User: This site on a sulfurtransferase from Pseudomonadota mixes charged arginines with nonpolar side chains, spread over a long loop and neighboring helices. How can an antibody Fv satisfy both kinds of chemistry?

Target: MASQYPPRSAMPRFDANGFLTEPELWDEQLAERIARSDGLAPLTPEHWKIIHCLREHYRQHGAMPLPLHHVCHLNDMDRHCVEQLFPSEREAWRIAGLPDPGEEARAYMM

Starting design: VH: QVQLVQSGAEVKKPGSSVKVSCKASGGNFSNMQLHWVRQAPGQGLEWMGEINVLLDMTDYNQRFKGRVTITADESTSTAYMELSSLRSEDTAVYYCARARFSSTDDALEIWGQGTLVTVSS VL: DIVMTQTPLSLSVTPGQPASISCRSSQSVVDDDGNNALHWYLQKPGQSPQLLIYEASNRASGVPDRFSGSGSGTDFTLKISRVEAEDVGVYYCMQSQYDTITFGQGTKLEIK

Predicted complex (target, then binder):
């Protein structure tokens, strides 16, 4: 039955470690908001290359570690591109709107 | 271990405004969904509104007709609720509360200690 | 606004005996994921409210297992299997499914 009152709007929600819980609610506007909260805005085309690379990796492999130099190589960037463009791999993962990768992976992402 | 610590009690005259603060400690403030709830003396609980801190997105109870403004300052991990055009019936204890993380249902897991606002001439 | 109706409004219980509080919503509070967006709080005398039960039946952290919640859709029940002196206070149900979050009017629990 249809409700007489509108349901609440779906707002993106974050877990206690700051990761988006439903990656399907991610869009580029949300990425810009997360980046601004981290003091990183506006996002450049180089940022977007890394963000989309991380999202594709997650779609294929979940939270398996992805070596940073491999991400940079695939995008024709300096081997330190992630640390040059983002405060950390953890923040790149957050901006990419990916769910909590687990305690072990968080420790490696810094 | 997240704590929400609110500003102290206030006495206000009708027609003025009050701004209550809610400082979060022990957690990631930017990830919080924060709510404001009030309780008039001897009465039940009334929801006033909410803010998604990261998105700076607010929703308000329309019963306040635009008199309530909820804001957040990430640099100080502090949320604010401002209620304008105060009336005697706005005398209440004002609470801030944080919704459960990872939840879309907004069960209010952590509550501030409350701030008594008294409106009298 | 969605009306949340609690019964009884006041309850006097002999220690060790069970207690039951009903909450009925004017519309279904089931969300898009099938969860009941219905929560229970206890406000002890002189204190802030505290979460007891979320999503109709899940106990919040630190809540004793003598508290349980049940129901779905529009009819919900909070049960205390054996009331203790520390359970005194006012119990509120809350729905969070619709734009305006609303509470029941409260049920005061006292010890006989």
């Amino acid at each position: 039955m249809a409700s007489q009152y509108p349901p609440r709007s779906a707002m993106p929600r974050f877990d206690a470690n700051g990761f988006l819980t439903e990656p399907e609610l991610w869009d580029e506007q949300l990425a810009e908001r997360i980046a601004r909260s981290d003091g990183l805005a506006p996002l450049t085309p180089e940022h977007w290359k890394i963000i989309h690379c991380l999202r594709e990796h997650y779609r294929q492999h979940g939270a398996m570690p992805l070596p940073l130099h491999h991400v940079c190589h695939l995008n024709d960037m300096d081997r330190h591109c992630v640390e040059q463009l983002f405060p950390s791999e953890r923040e790149a993962w957050r901006i990419a709107g990916l769910p909590d990768p687990g305690e072990e992976a968080r420790a490696y992402m810094m | 271990q997240v704590q929400l610590v609110q500003s102290g009690a206030e006495v206000k005259k009708p027609g003025s405004s009050v701004k209550v603060s809610c400082k979060a400690s022990g957690g990631n403030f930017s990830n919080m969904q924060l709510h404001w709830v009030r309780q008039a003396p001897g009465q039940g609980l009334e929801w006033m509104g909410e803010i998604n801190v990261l998105l700076d997105m607010t929703d308000y109870n329309q019963r306040f007709k635009g008199r309530v403004t909820i804001t957040a300052d990430e640099s100080t991990s502090t949320a604010y609720m401002e209620l304008s055009s105060l009336r005697s019936e706005d005398t209440a204890v004002y609470y801030c509360a944080r919704a459960r993380f990872s939840s879309t249902d907004d069960a209010l897991e952590i509550w501030g200690q409350g701030t008594l606002v008294t409106v009298s001439s | 606004d969605i009306v949340m109706t609690q019964t009884p409004l006041s309850l006097s219980v002999t220690p060790g005996q069970p207690a039951s509080i009903s909450c009925r919503s004017s519309q279904s509070v089931v969300d898009d994921d099938g969860n009941n967006a219905l929560h229970w709080y206890l406000q002890k005398p002189g204190q802030s409210p505290q979460l007891l039960i979320y999503e109709a039946s899940n106990r919040a952290s630190g809540v004793p297992d003598r508290f349980s919640g049940s129901g779905s859709g529009t009819d919900f029940t909070l049960k205390i299997s054996r009331v203790e002196a520390e359970d005194v206070g006012v119990y509120y149900c809350m729905q969070s499914q619709y734009d305006t979050i609303t509470f029941g009017q409260g049920t005061k629990l006292e010890i006989k």

Advisor: It has to cover nonpolar surface while giving partners to any charges it buries. All structures and binding effects here are computed predictions, not measurements. Numbering runs sequentially along each chain, not by an antibody scheme. Each candidate is compared with the baseline, the best design so far.

User: VH Leu55 rests against target Pro12 and Arg33, and its backbone hydrogen-bonds to that arginine. Can you tell me whether Leu55 to Trp damages the interface?

Advisor: Yes, predicted binding suffers badly. No reliable pose emerges, so crowding by the large indole is only an inference.

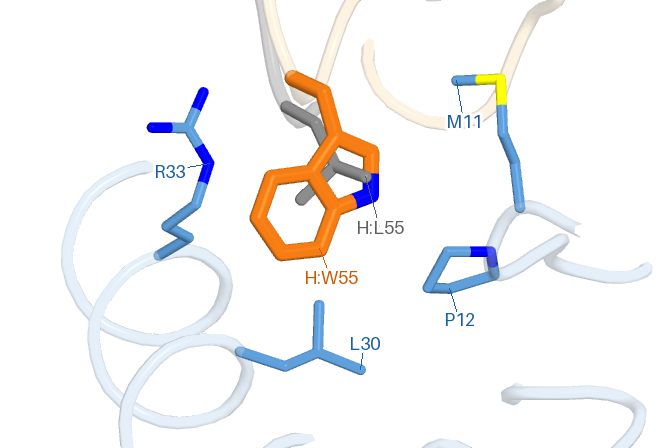
VH Leu55 to Trp near target Pro12 and Arg33, with the old side chain gray, the new one orange and target residues blue. The close-ups each come from a single predicted structure, whose polar contacts are dashed; the text goes by what most predictions agree on, which may be fewer bonds.

User: VH Asn31 touches target Phe14. What happens to binding with Asn31 to Trp?

Advisor: It likely stays put. Tryptophan keeps that contact and reaches target Asn17, Gly18 and Arg94, but the wider coverage brings no evident gain, so Asn31 stays.

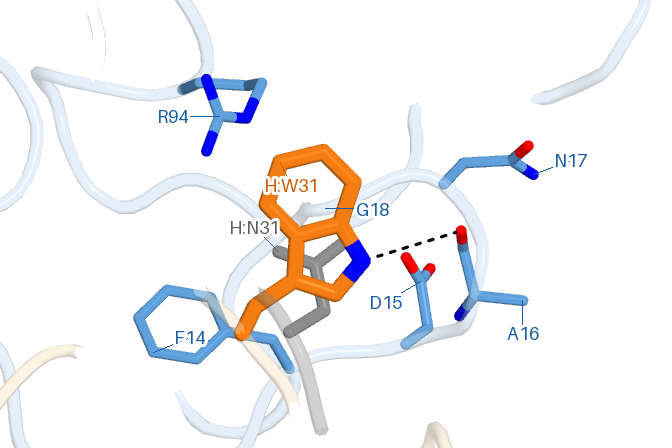
VH Asn31 to Trp beside target Phe14, Asn17, Gly18 and Arg94.

User: VH Asp106 forms salt bridges with target Arg8 and Arg13. Is the binder improved by Asp106 to Pro?

Advisor: It appears not; predicted binding worsens. The pose is uncertain, but proline cannot pair with those charges and may distort CDR-H3.

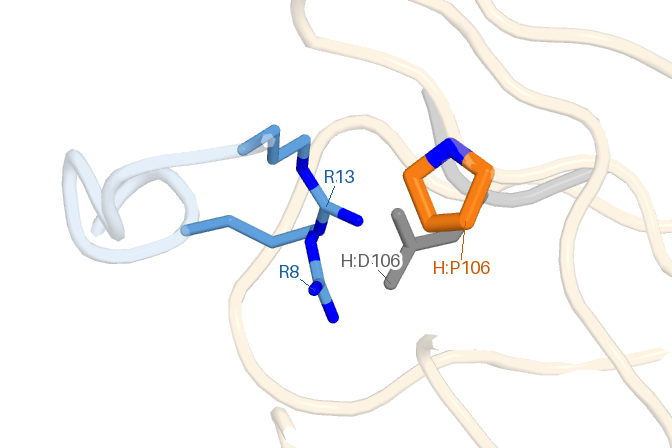
VH Asp106 to Pro with target Arg8 and Arg13.

User: VH Asp56 only grazes target Arg33. Would Asp56 to Glu strengthen the grip?

Advisor: Yes, it strengthens modelled binding. Glutamate forms a salt bridge with Arg33, probably because its extra methylene brings the charge within reach. VH Phe101 also gains contact with target Phe14. Glu56 joins the baseline.

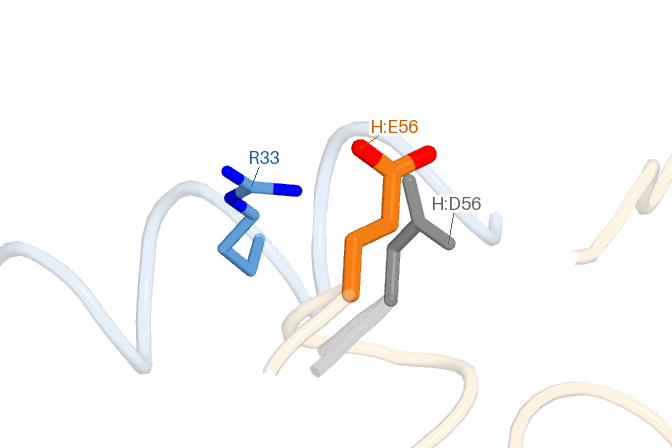
VH Asp56 to Glu with target Arg33.

User: VH Asn52 hydrogen-bonds to the backbone of target Pro12. Can the Asn52 to Tyr candidate out-bind the baseline?

Advisor: No, it is predicted to fall far short, with no dependable pose. The ring may not fit where a small amide meets the target backbone.

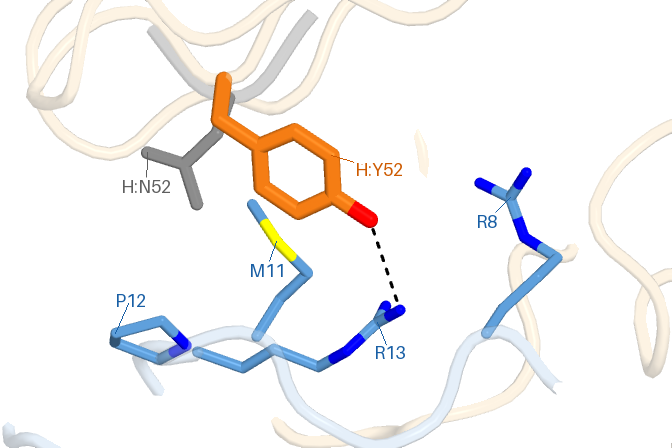
VH Asn52 to Tyr near target Met11, Pro12 and Arg13.

User: VH Phe101 lies against target Phe14, Asp15 and Ala16. Should I expect Phe101 to Gln to leave binding intact, or change it?

Advisor: Expect a change for the worse. Glutamine keeps Asp15 and Ala16 but loses Phe14, and among other shifts, hydrogen bonds to target Arg13 and Arg33 disappear. A polar amide probably suits this patch less well.

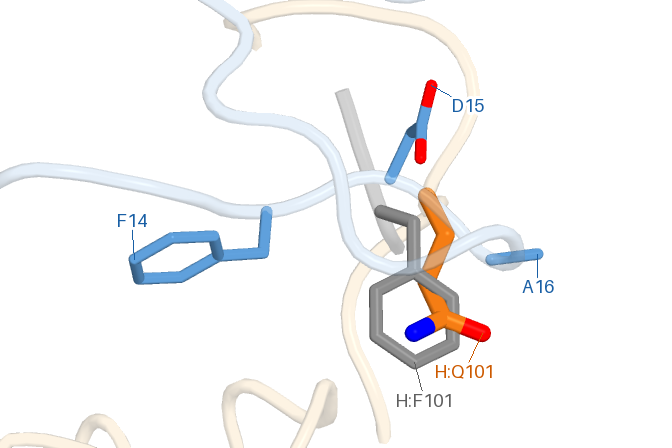
VH Phe101 to Gln beside target Phe14, Asp15 and Ala16.

User: VH Met57 contacts target Met11. Does Met57 to Lys damage the interface?

Advisor: No, it is predicted to benefit binding. Lysine touches the same methionine, so the contacts don't explain the gain. Lys57 is carried forward.

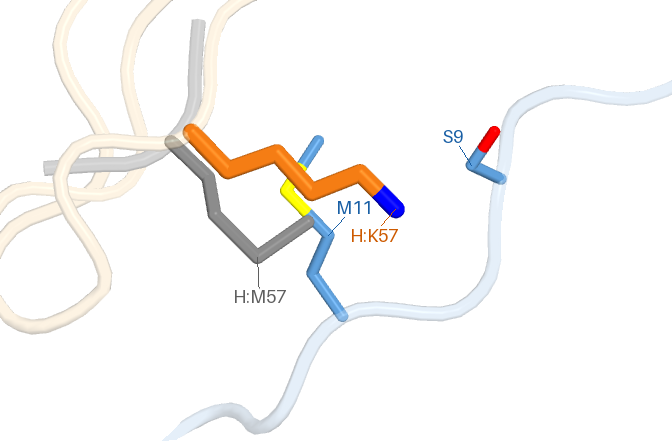
VH Met57 to Lys near target Ser9 and Met11.

User: VL Tyr98 leans on target Tyr5. What happens to binding with Tyr98 to Arg?

Advisor: It goes down in the prediction. Arginine still touches Tyr5 and adds a hydrogen bond to its backbone, but VH loses some packing against target Phe14 and Arg8. Those losses may outweigh the new polar contacts.

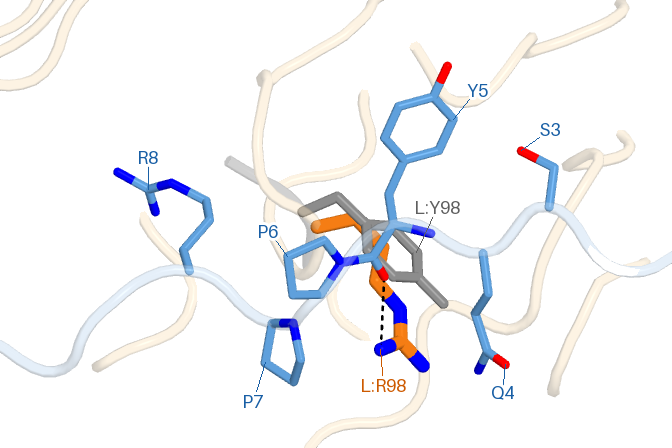
VL Tyr98 to Arg alongside target Ser3 through Arg8.

User: VH Thr104 touches target Arg13, and its backbone hydrogen-bonds to target Arg8. Is the binder improved by Thr104 to Asn?

Advisor: It appears not; predicted binding hardly changes. Asparagine adds hydrogen bonds to target Arg13 and Glu22, while VH Ser30 loses its bond to target Ser37. The new bonds may only repay the cost of displacing water. Thr104 stays.

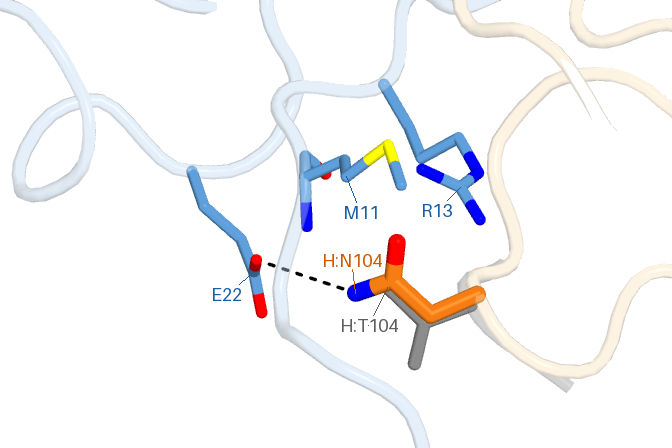
VH Thr104 to Asn near target Arg13 and Glu22.

User: VH Leu54 nestles against target Phe14, Arg33 and Ile34, with a backbone hydrogen bond to Arg33. Would Leu54 to Ile strengthen the grip?

Advisor: Yes, the modelled grip tightens. Isoleucine keeps those contacts and adds target Leu30, suggesting that its branching fits this nonpolar patch better. VH Asn52 also settles against target Pro12, though VH Ser30 loses its bond to target Ser37. Ile54 enters the baseline.

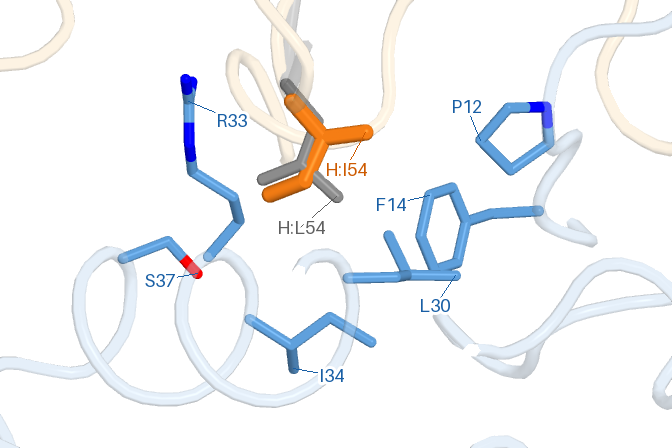
VH Leu54 to Ile among target Phe14, Leu30, Arg33 and Ile34.

User: VH Gln33 both touches and hydrogen-bonds to target Arg13. Can the Gln33 to Phe candidate out-bind the baseline?

Advisor: No, its computed binding falls far short. The ring contacts target Met11 and Arg13 but cannot supply the hydrogen bond, and CDR-H2 loses contacts with target Pro12, Leu30 and Arg33. The added bulk may unsettle that neighboring loop.

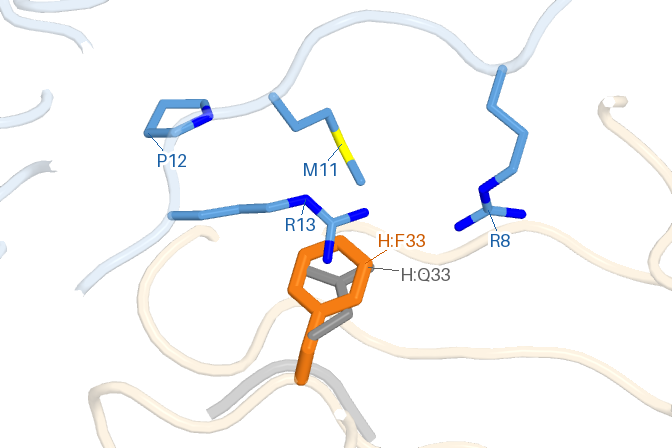
VH Gln33 to Phe near target Met11 and Arg13.

User: VH Leu55 now sits against target Pro12 and Leu30, its backbone still bonded to target Arg33. Should I expect Leu55 to Pro to leave binding intact, or change it?

Advisor: Expect a large change for the worse. There is no trustworthy pose, but proline may bend the backbone away from Arg33. Together with the tryptophan result, this suggests that nonpolar character alone is not enough here.

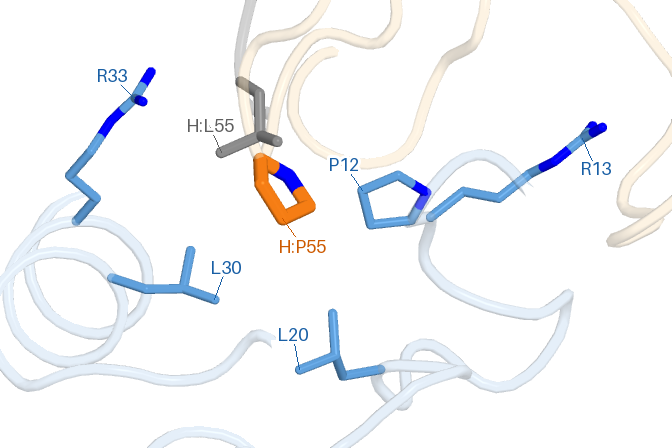
VH Leu55 to Pro near target Pro12, Leu30 and Arg33.

User: VH Asp59 rests on target Met11. Can you tell me whether Asp59 to Leu damages the interface?

Advisor: Yes, predicted binding suffers. Leucine loses Met11 and merely brushes target Arg8. New backbone hydrogen bonds form elsewhere, but VH Gln33 loses its bond to target Arg13 and some packing disappears. Aspartate's charge may better suit this arginine-rich neighborhood.

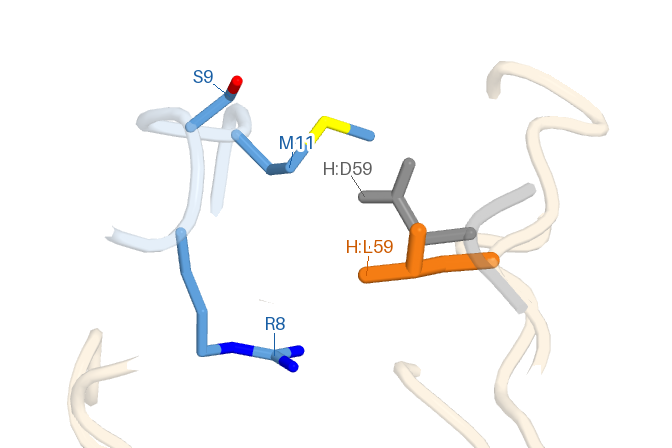
VH Asp59 to Leu beside target Arg8, Ser9 and Met11.

User: VH Phe101 still covers target Phe14, Asp15 and Ala16. What happens to binding with Phe101 to Leu?

Advisor: It likely holds steady, although the Phe14 contact goes, as does the bond from VH Thr104 to target Arg8. Glutamine also loses Phe14 yet fares worse, so nonpolar character may matter more than that contact. Phe101 stays.

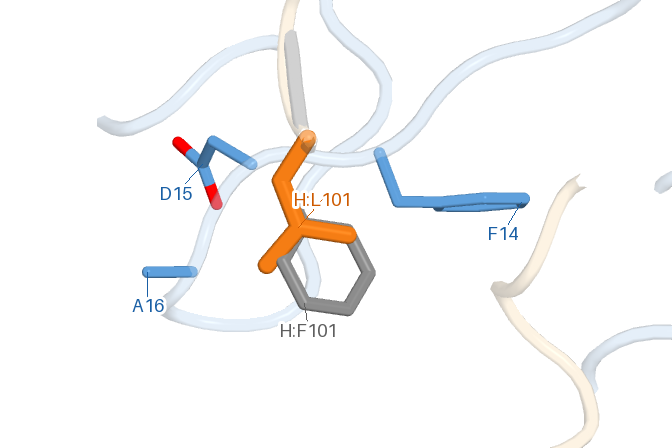
VH Phe101 to Leu beside target Phe14, Asp15 and Ala16.

User: VH Ile54 contacts target Phe14, Leu30, Arg33 and Ile34, with its backbone bonded to Arg33. Would Ile54 to Trp strengthen the grip?

Advisor: No, the predicted grip weakens greatly, and no reliable pose emerges. A space that accepts leucine and isoleucine is probably too tight for tryptophan.

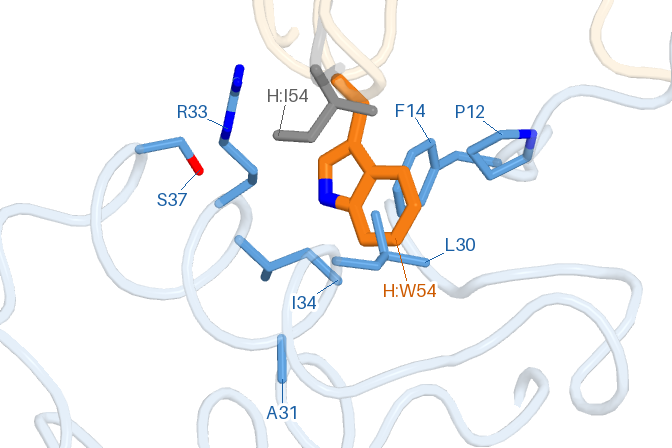
VH Ile54 to Trp, laid onto the earlier design's pose, among target Phe14, Leu30, Arg33 and Ile34.

User: Which design comes out best overall?

Advisor: The one combining the VH substitutions Asp56 to Glu, Met57 to Lys and Leu54 to Ile, all in CDR-H2. It is predicted to bind far better than the start, with a confidently modelled interface.

Final design: VH: QVQLVQSGAEVKKPGSSVKVSCKASGGNFSNMQLHWVRQAPGQGLEWMGEINVILEKTDYNQRFKGRVTITADESTSTAYMELSSLRSEDTAVYYCARARFSSTDDALEIWGQGTLVTVSS VL: DIVMTQTPLSLSVTPGQPASISCRSSQSVVDDDGNNALHWYLQKPGQSPQLLIYEASNRASGVPDRFSGSGSGTDFTLKISRVEAEDVGVYYCMQSQYDTITFGQGTKLEIK

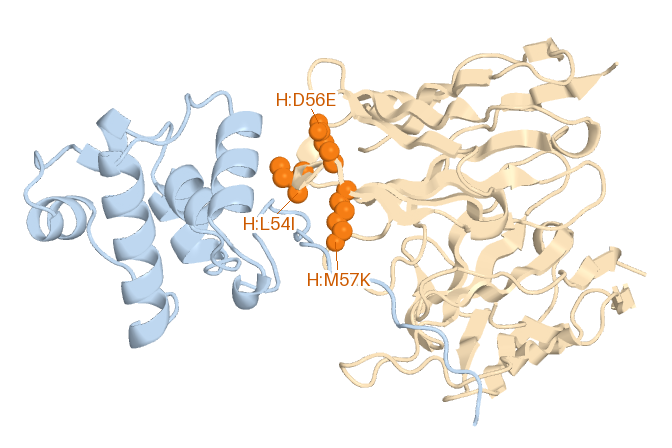
The whole final complex, with the target pale blue, the binder pale orange and side chains that differ from the start as orange spheres.

User: What does this target want from a binder?

Advisor: The predictions favor acidic partners for its arginines: VH Glu56 for Arg33, and VH Asp106 for Arg8 and Arg13. They favor medium-sized aliphatic side chains near target Pro12, Phe14, Leu30 and Ile34, supplied by VH Ile54 and Leu55, and hydrogen-bonding amides at VH Gln33 and Asn52. VH Lys57 and Asp59 are preferred beside target Met11, as is VL Tyr98 against target Tyr5, while VH position 101 accepts either phenylalanine or leucine.

They disfavor bulky aromatics at VH 33, 52, 54 and 55, proline at VH 55 and 106, leucine at VH 59, glutamine at VH 101 and arginine at VL 98. Extra contacts alone do not ensure better predicted binding; shape and well-placed charge appear to matter more.